Nanobody substitutions against a Fibrobacter helix-turn-helix protein

The surface covered by the binder was formed from parts of two helices, a short loop, and the stretches near both ends of the target, an HTH domain-containing protein from Fibrobacter. It mixed hydrophobic side chains with charged ones and exposed backbone. The binder was a nanobody, numbered sequentially along its chain. All structures and binding effects described here came from computation, and none was measured in a laboratory.

Target sequence: MSQQNVTVKIGERQKLILNIVKENPNILQTELAERLEVRRETIYRDMKKLVDAGILSRSDSDKKCTWKVVEKF

Starting nanobody: QVQLVESGGGLVQAGGSLRLSCAASGRTDSILRVGWFRQAPGKEREIVGAILAIIDSTYYADSVRGRVTISRDYAQNTVYLQMNSLKPEDTAVYYCAAEAMSDGDLVRRADRPIYWGQGTQVTVSS

In silico complex, binder last:
Amino acid sequence: MSQQNVTVKIGERQKLILNIVKENPNILQTELAERLEVRRETIYRDMKKLVDAGILSRSDSDKKCTWKVVEKF
Amino acid sequence: QVQLVESGGGLVQAGGSLRLSCAASGRTDSILRVGWFRQAPGKEREIVGAILAIIDSTYYADSVRGRVTISRDYAQNTVYLQMNSLKPEDTAVYYCAAEAMSDGDLVRRADRPIYWGQGTQVTVSS
């Protein structure tokens, strides 16, 4: 059943991703996909959404993927 | 749609501790981040710390790191700022702010509303 009074939804998988990257900022997307038992494309889309929303950020280098959870205003 | 009220300010001696409260009401389920800010006389407002409500991940400014802790009481929709080892330089009006998410989706950060409390005075004497 959907919540009353429209809320912004961040699902359980997105919360898991944020917690995992906070503990392991250099984790590979393939490892995230393996741990969470989803396709790599699913992880890519989740993380892109979080980045676009300003909740997650990353290094510009593909060879050095460093993630940061953005708490700061 | 979100109202914030700070409380817990007052006069405290250097080296002392104080806990500030930021009580939220209204559409509190829309709150993404809560931040604590302060403004001393003649200075610009600066961030003290923040909490990302989704996973309770916290950030603290370097000037207060190791001396402050942000925590939440989910039942009372309240965010606390615990301040220890207070210095006269911590004297300021302290504000809480909430960054809320828009209905139904994660929108661009620049389009999200930010709500502010009216502030609570903290005075640290030597």

In the starting model, the target's last residue, Phe73, lay among the binder's Arg33, Phe37, Ala50, Ala97, Glu99, Arg109 and Ile114. The CDR2 loop reached the target helix bearing Lys15 and Lys22. Each trial altered the running best, initially this starting design, and was compared with it.

In the first trial, with leucine in place of Asp29, tyrosine in place of Gly35 and phenylalanine in place of Ala50, the complex showed severely impaired predicted binding. No reliable pose emerged. Asp29 had made no lasting contact, but Gly35 had grazed the target's Phe73 and Ala50 had rested against it. Two added aromatic rings may have filled the space that Phe73 needed.

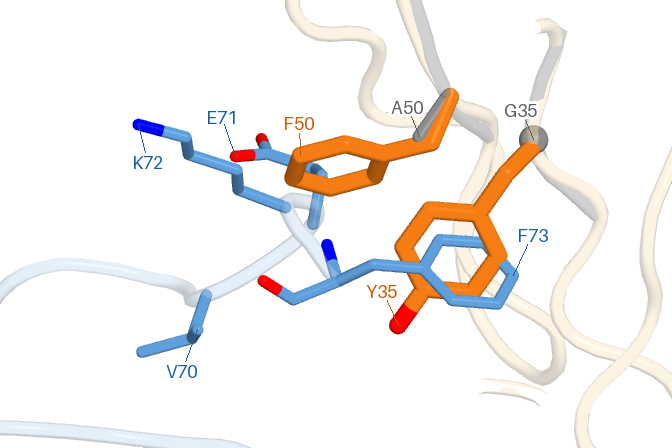
Tyrosine in place of Gly35 and phenylalanine in place of Ala50, laid onto the earlier pose near the target's Glu71 and Phe73, with old side chains gray, new ones orange and target residues blue. Only one of the repeated predictions is pictured each time, with dashes for its possible hydrogen bonds; the discussion ignores those that don't recur across predictions.

Given tyrosine in place of Arg33, leucine in place of Glu99 and glutamate in place of Gly104, predicted binding dropped sharply. The model could not place the variant with confidence. Arg33 had hydrogen-bonded to the backbone of the target's Gly54 and Val70 and, like Glu99, had lain against Phe73; Gly104 had no regular partner. Tyrosine lacks arginine's several hydrogen-bond donors, which offered one possible explanation.

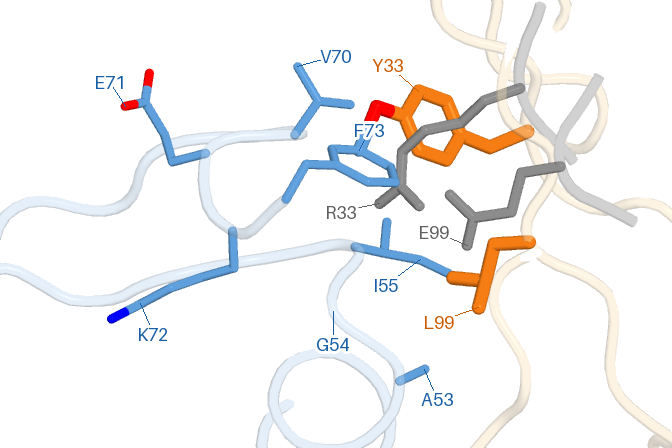
Tyrosine in place of Arg33 and leucine in place of Glu99, with the target's Gly54, Val70 and Phe73.

For isoleucine in place of Leu52, threonine in place of Ser57 and aspartate in place of Ser102, the predicted binding outlook was strongly negative. No dependable arrangement was found. Leu52 had leaned on the target's Glu71, Ser57 had hydrogen-bonded to Lys22 and Glu71, and Ser102 had lacked a stable contact. Although threonine keeps a hydroxyl, both it and isoleucine branch close to the backbone and may have crowded this spot.

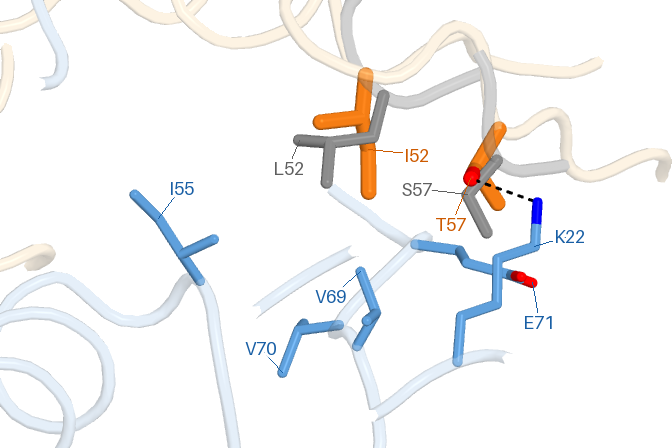
Isoleucine in place of Leu52 and threonine in place of Ser57, with the target's Lys22 and Glu71.

The variant with asparagine in place of Asp103 was set against the running best, and its predicted binding was about the same. Neither side chain held a consistent contact with the target, so the charge at this CDR3 position seemed to matter little. The substitution was not kept.

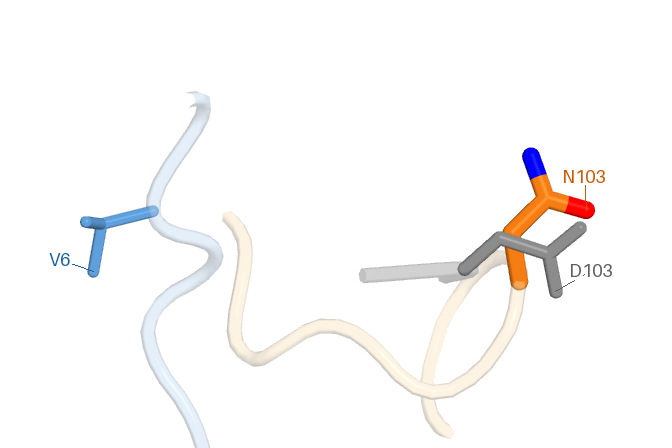
Asparagine in place of Asp103, with the target's Val6.

When proline in place of Val34, glutamate in place of Gly35 and alanine in place of Gly104 were built in, the nanobody was predicted to be a far looser partner. Its position on the target became uncertain. Val34 and Gly35 had only brushed the target's Phe73, and Gly104 had stayed out of steady contact. Glutamate may have put bulk and charge beside that ring, or proline may have distorted the binder's backbone.

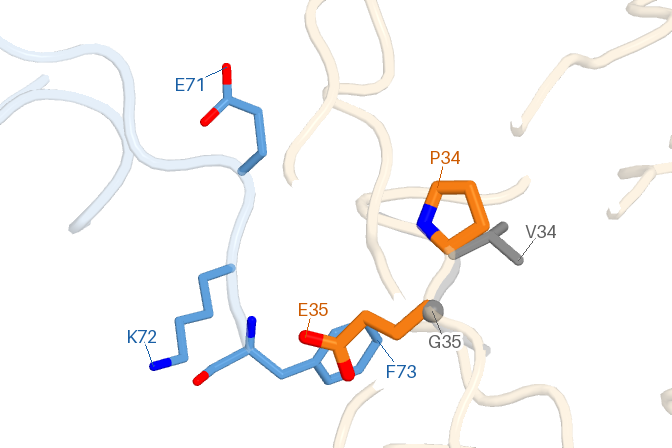
Proline in place of Val34 and glutamate in place of Gly35, laid onto the earlier pose near the target's Phe73.

With proline in place of Leu32 and glutamate in place of Ser57, the modelled complex showed greatly impaired binding. There was no trustworthy pose to inspect. Leu32 had made a hydrophobic contact with the target's Ile55, which proline might not reach. Glutamate at position 57 could in principle pair with the target's Lys22, but it would also bring a negative charge close to Glu71.

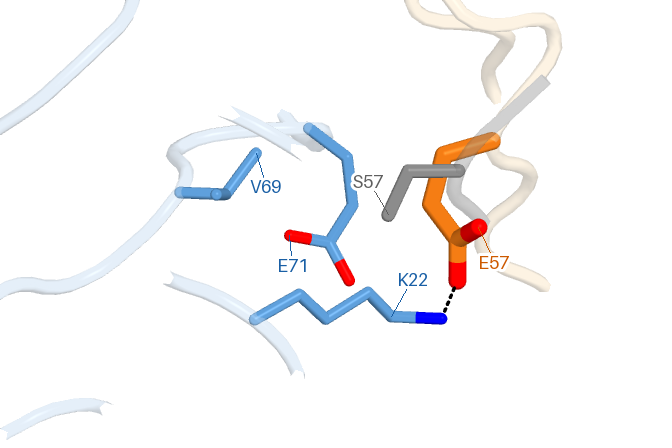
Glutamate in place of Ser57, with the target's Lys22, Val69 and Glu71.

Predicted binding, given isoleucine in place of Leu52 and proline in place of Ser57, fell steeply. The variant found no convincing placement. Proline has no hydroxyl to reproduce serine's bonds to the target's Lys22 and Glu71. Isoleucine at position 52, also beside Glu71, had now appeared twice, but always with a change at 57, so its own effect remained unknown.

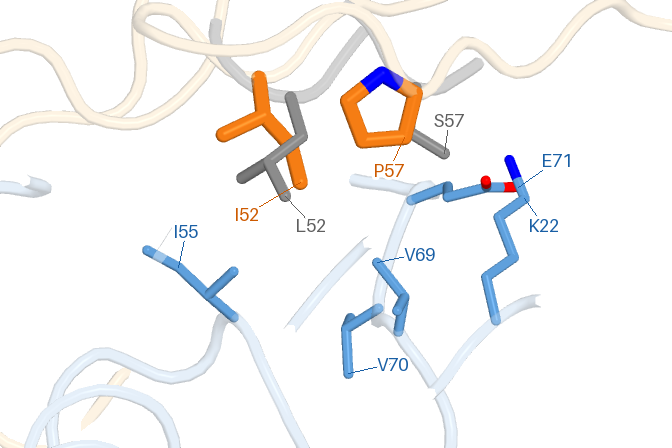
Isoleucine in place of Leu52 and proline in place of Ser57, with the target's Lys22, Val70 and Glu71.

For glutamate in place of Asp29, leucine in place of Ala50 and valine in place of Leu106, the computed outlook for binding was very poor. The pose was unresolved. Asp29 had been free of lasting contacts, whereas Leu106 had covered the target's Val8, Ile10, Ala53 and Ile55. Valine may have been too short for that hydrophobic patch, or leucine at position 50 too large beside the target's Phe73. The starting design remained the running best.

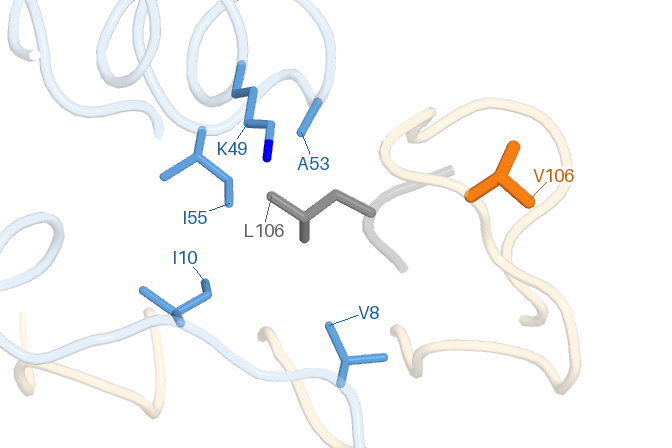
Valine in place of Leu106, laid onto the earlier pose near the target's Val8, Ile10, Ala53 and Ile55.

The variant with alanine in place of Gly35 and valine in place of Ala100, compared with the running best, had superior predicted binding. Where glycine had scarcely reached the target's Phe73, the new methyl group sat against it, plausibly filling a small gap. The binder's Ala50 moved its contact from Phe73 to Glu71, which Arg33 also now touched. Position 100 had no steady contact before or after, though an indirect contribution could not be excluded. Both substitutions were carried forward.

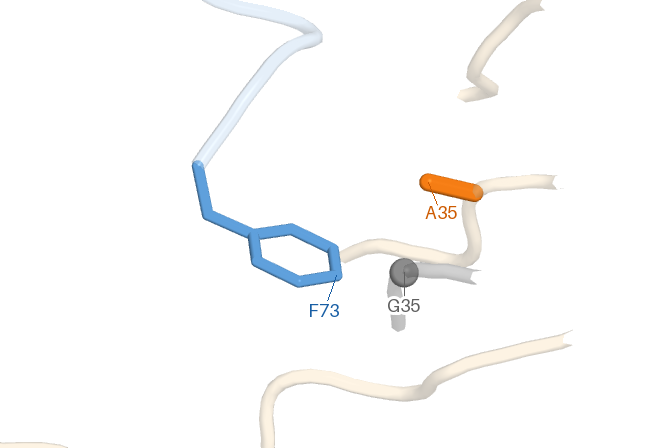
Alanine in place of Gly35, with the target's Phe73.

With phenylalanine in place of Tyr59 and isoleucine in place of Leu106, the target was predicted to have an essentially unchanged partner. Phe59 lay against the target's Glu71 and Lys72 as tyrosine had, suggesting that the ring mattered more than the hydroxyl. Leu106 had no steady contact in the running best by this point, while Ile106 reached the target's Val8. The binder's Arg33 and Ala50 also met Lys72, but the extra contacts brought no clear gain, and the pair was set aside.

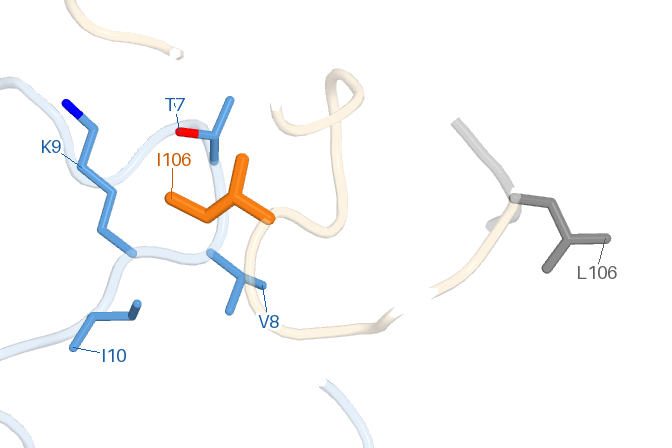
Isoleucine in place of Leu106, with the old binder laid onto the new pose near the target's Val8 and Ile10.

Following the introduction of arginine in place of Ser57, tyrosine in place of Asp105 and threonine in place of Leu106, predicted binding was badly impaired. No credible pose remained. Of the three original residues, only Ser57 had been steadily engaged, bonding to the target's Lys22 and Glu71. Arginine may have been too long for that space and repelled by the lysine.

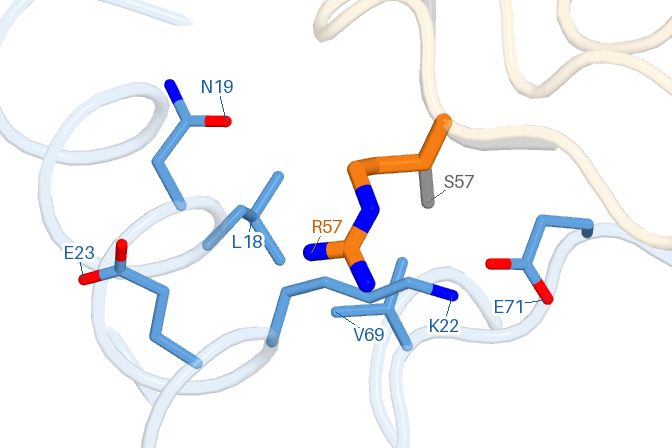
Arginine in place of Ser57, laid onto the earlier pose near the target's Lys22 and Glu71.

Given leucine in place of Ala53, the nanobody's predicted binding rose. Neither residue at this CDR2 position made a persistent contact with the target, and the binder's Phe37 lost its contact with the target's Phe73. The contacts therefore did not explain the gain. This variant became the running best.

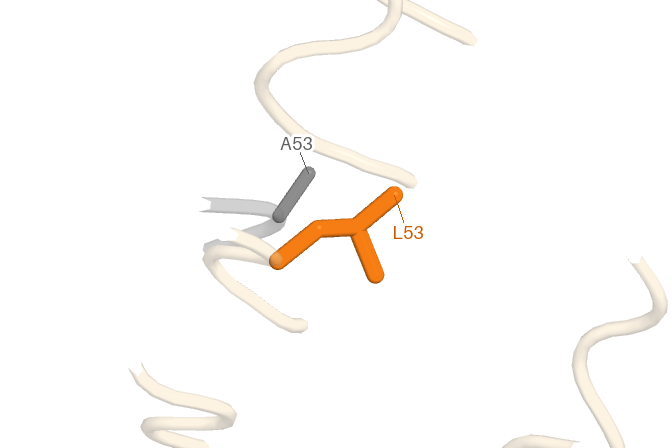
Leucine in place of the binder's Ala53, with no target residue near enough to be drawn.

For lysine in place of Arg109, the predicted binding outlook was neutral. Arg109 had started out bonded to the backbone of the target's Lys72 but no longer held a steady contact. Lysine kept the positive charge and only skimmed the target's Asp52, Ala53, Gly54, Lys72 and Phe73. It was not adopted from this trial.

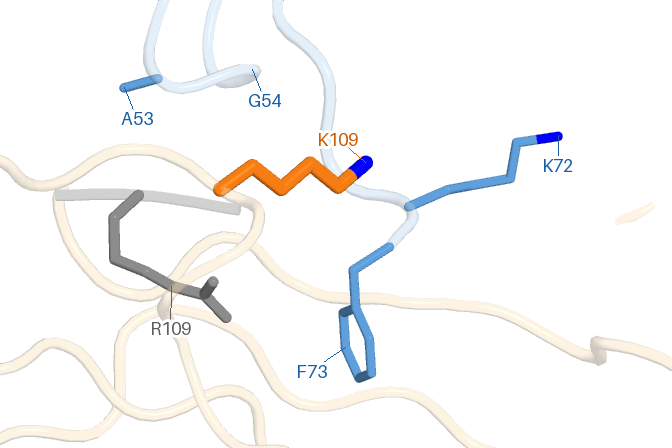
Lysine in place of Arg109, with the target's Ala53, Gly54, Lys72 and Phe73.

The variant with phenylalanine in place of Ser57 was weighed against the running best, and its predicted binding was inferior. The ring lay against the target's Lys22, Val69 and Glu71, but both of serine's hydrogen bonds were gone. The binder's Phe37 regained Phe73, while Ile47 lost Lys72, and Ala50 and Leu52 lost Glu71. This lone substitution suggested that a small polar residue suited the site better than a broad hydrophobic one. Serine stayed.

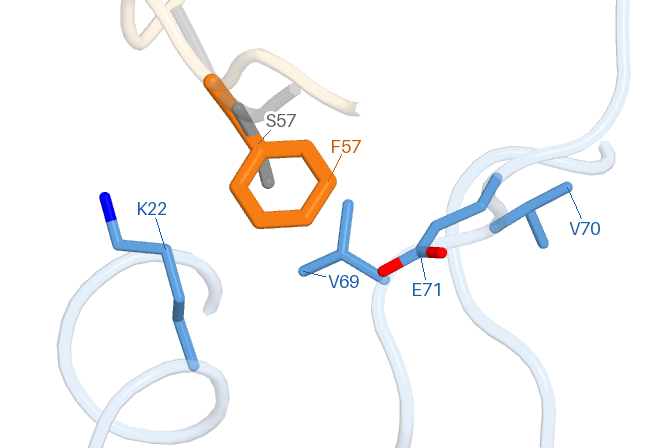
Phenylalanine in place of Ser57, with the target's Lys22, Val69 and Glu71.

Once leucine was put in place of Val107, the nanobody was expected to be about as tight a partner as before. Valine had just grazed the target's Ala53, whereas leucine reached Val8 and Ile10. Added hydrophobic contact on this patch again gave no clear benefit, and valine was retained.

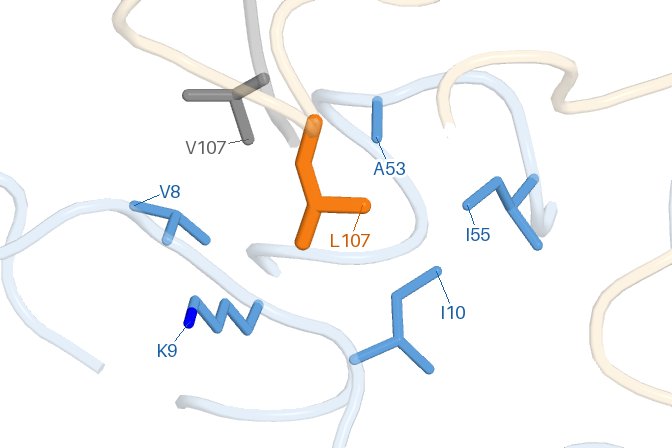
Leucine in place of Val107, with the target's Val8, Ile10 and Ala53.

With serine in place of Arg108, lysine in place of Arg109 and lysine in place of Arg112, the complex showed improved predicted binding. Arg108 and Arg109 had lacked steady contacts; Ser108 now rested on the target's Asp52, which Lys109 lightly touched. Lys112 preserved arginine's hydrogen bond to the backbone of the target's Ala53. In CDR1, Asp29 formed a backbone-to-backbone bond with the target's Val8, the backbone of Ile31 bonded to Thr7, and Leu32 met Val8, although the binder's Ile55 lost the target's Lys15. Slimmer side chains may have let the nanobody settle differently. Lys109 alone had been neutral, so the gain presumably needed at least one of the others. All three were carried forward.

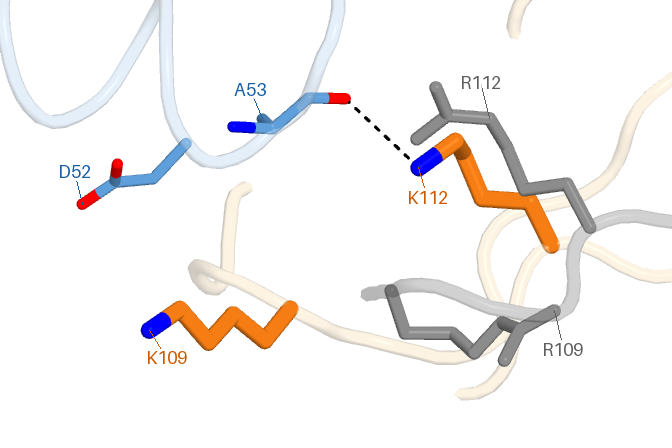
Lysine in place of Arg109 and of Arg112, with the target's Asp52 and Ala53.

Given glycine in place of Ala35, proline in place of Ser108 and arginine in place of Lys109, modelled binding dropped. Position 35 went back to barely reaching the target's Phe73, proline only brushed Asp52, and arginine had no steady contact. New contacts from the binder's Asp29, Ile54 and Ser57 to the target's Asn5, Leu18 and Lys22, respectively, did not make up the difference. The result agreed with a useful role for Ala35 and Ser108 without isolating either, and the running best stood.

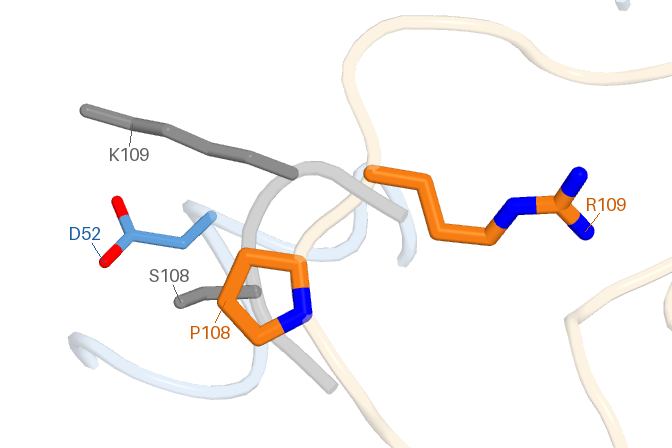
Proline in place of Ser108 and arginine in place of Lys109, with the target's Asp52.

For glutamine in place of Arg33 and lysine in place of Glu99, the predicted binding outlook was strongly negative. Both new residues still touched the target's Phe73, but the pose shifted. Glutamine bonded to the backbone of Glu71 instead of Gly54 and Val70, and the CDR1 contacts with the target's Thr7 and Val8 disappeared. Arginine's reach may have held the nanobody in register, although the charge reversal at position 99 could also have been responsible. Neither substitution was kept.

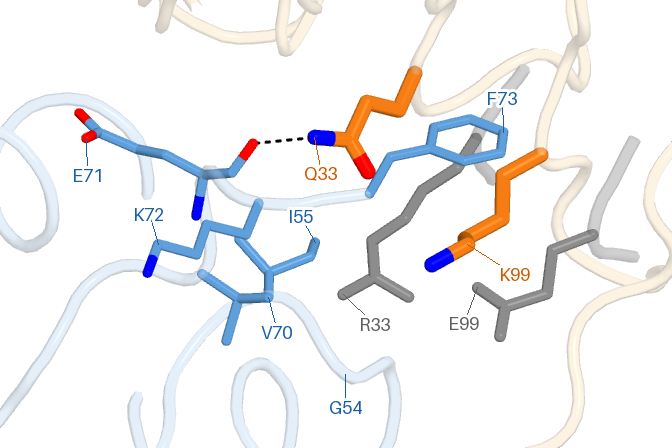
Glutamine in place of Arg33 and lysine in place of Glu99, with the target's Gly54, Val70, Glu71 and Phe73.

The best design overall came from the sixteenth trial and carried Ala35, Leu53, Val100, Ser108, Lys109 and Lys112. It was predicted to bind far better than the start, with a confidently modelled interface. In that model its Leu53 touched the target's Thr7, Phe37 met Phe73, and Leu106 lay on the target's Ile10, Ala53 and Ile55.

Final nanobody: QVQLVESGGGLVQAGGSLRLSCAASGRTDSILRVAWFRQAPGKEREIVGAILLIIDSTYYADSVRGRVTISRDYAQNTVYLQMNSLKPEDTAVYYCAAEVMSDGDLVSKADKPIYWGQGTQVTVSS

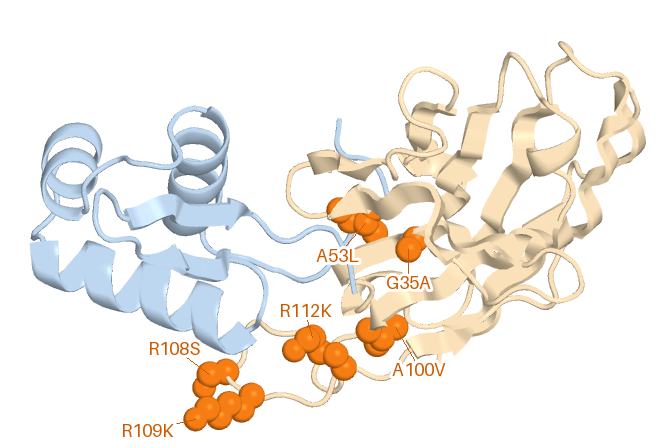
The whole final complex, with the target pale blue, the binder pale orange and the side chains that differ from the start as orange spheres.

Taken together, the predictions favored a snug pocket for the target's Phe73, lined by the binder's Arg33, Ala35, Phe37, Ala97, Glu99 and Ile114. They favored arginine at 33 bonding to the backbone of the target's Gly54 and Val70, serine at 57 bridging Lys22 and Glu71, and an aromatic ring at 59 over Glu71 and Lys72. The best model also used hydrophobic binder residues at 32, 54, 55 and 106, serine at 108 beside the target's Asp52, lysine at 112 bonding to its Ala53 backbone, and CDR1 backbone bonds to its Thr7 and Val8. The clearest thing to avoid was a bulky replacement for Ser57. Large residues at 35 or 50, prolines at the interface, and joint replacement of Arg33 and Glu99 were also disfavored, though only ever tested as combinations of substitutions.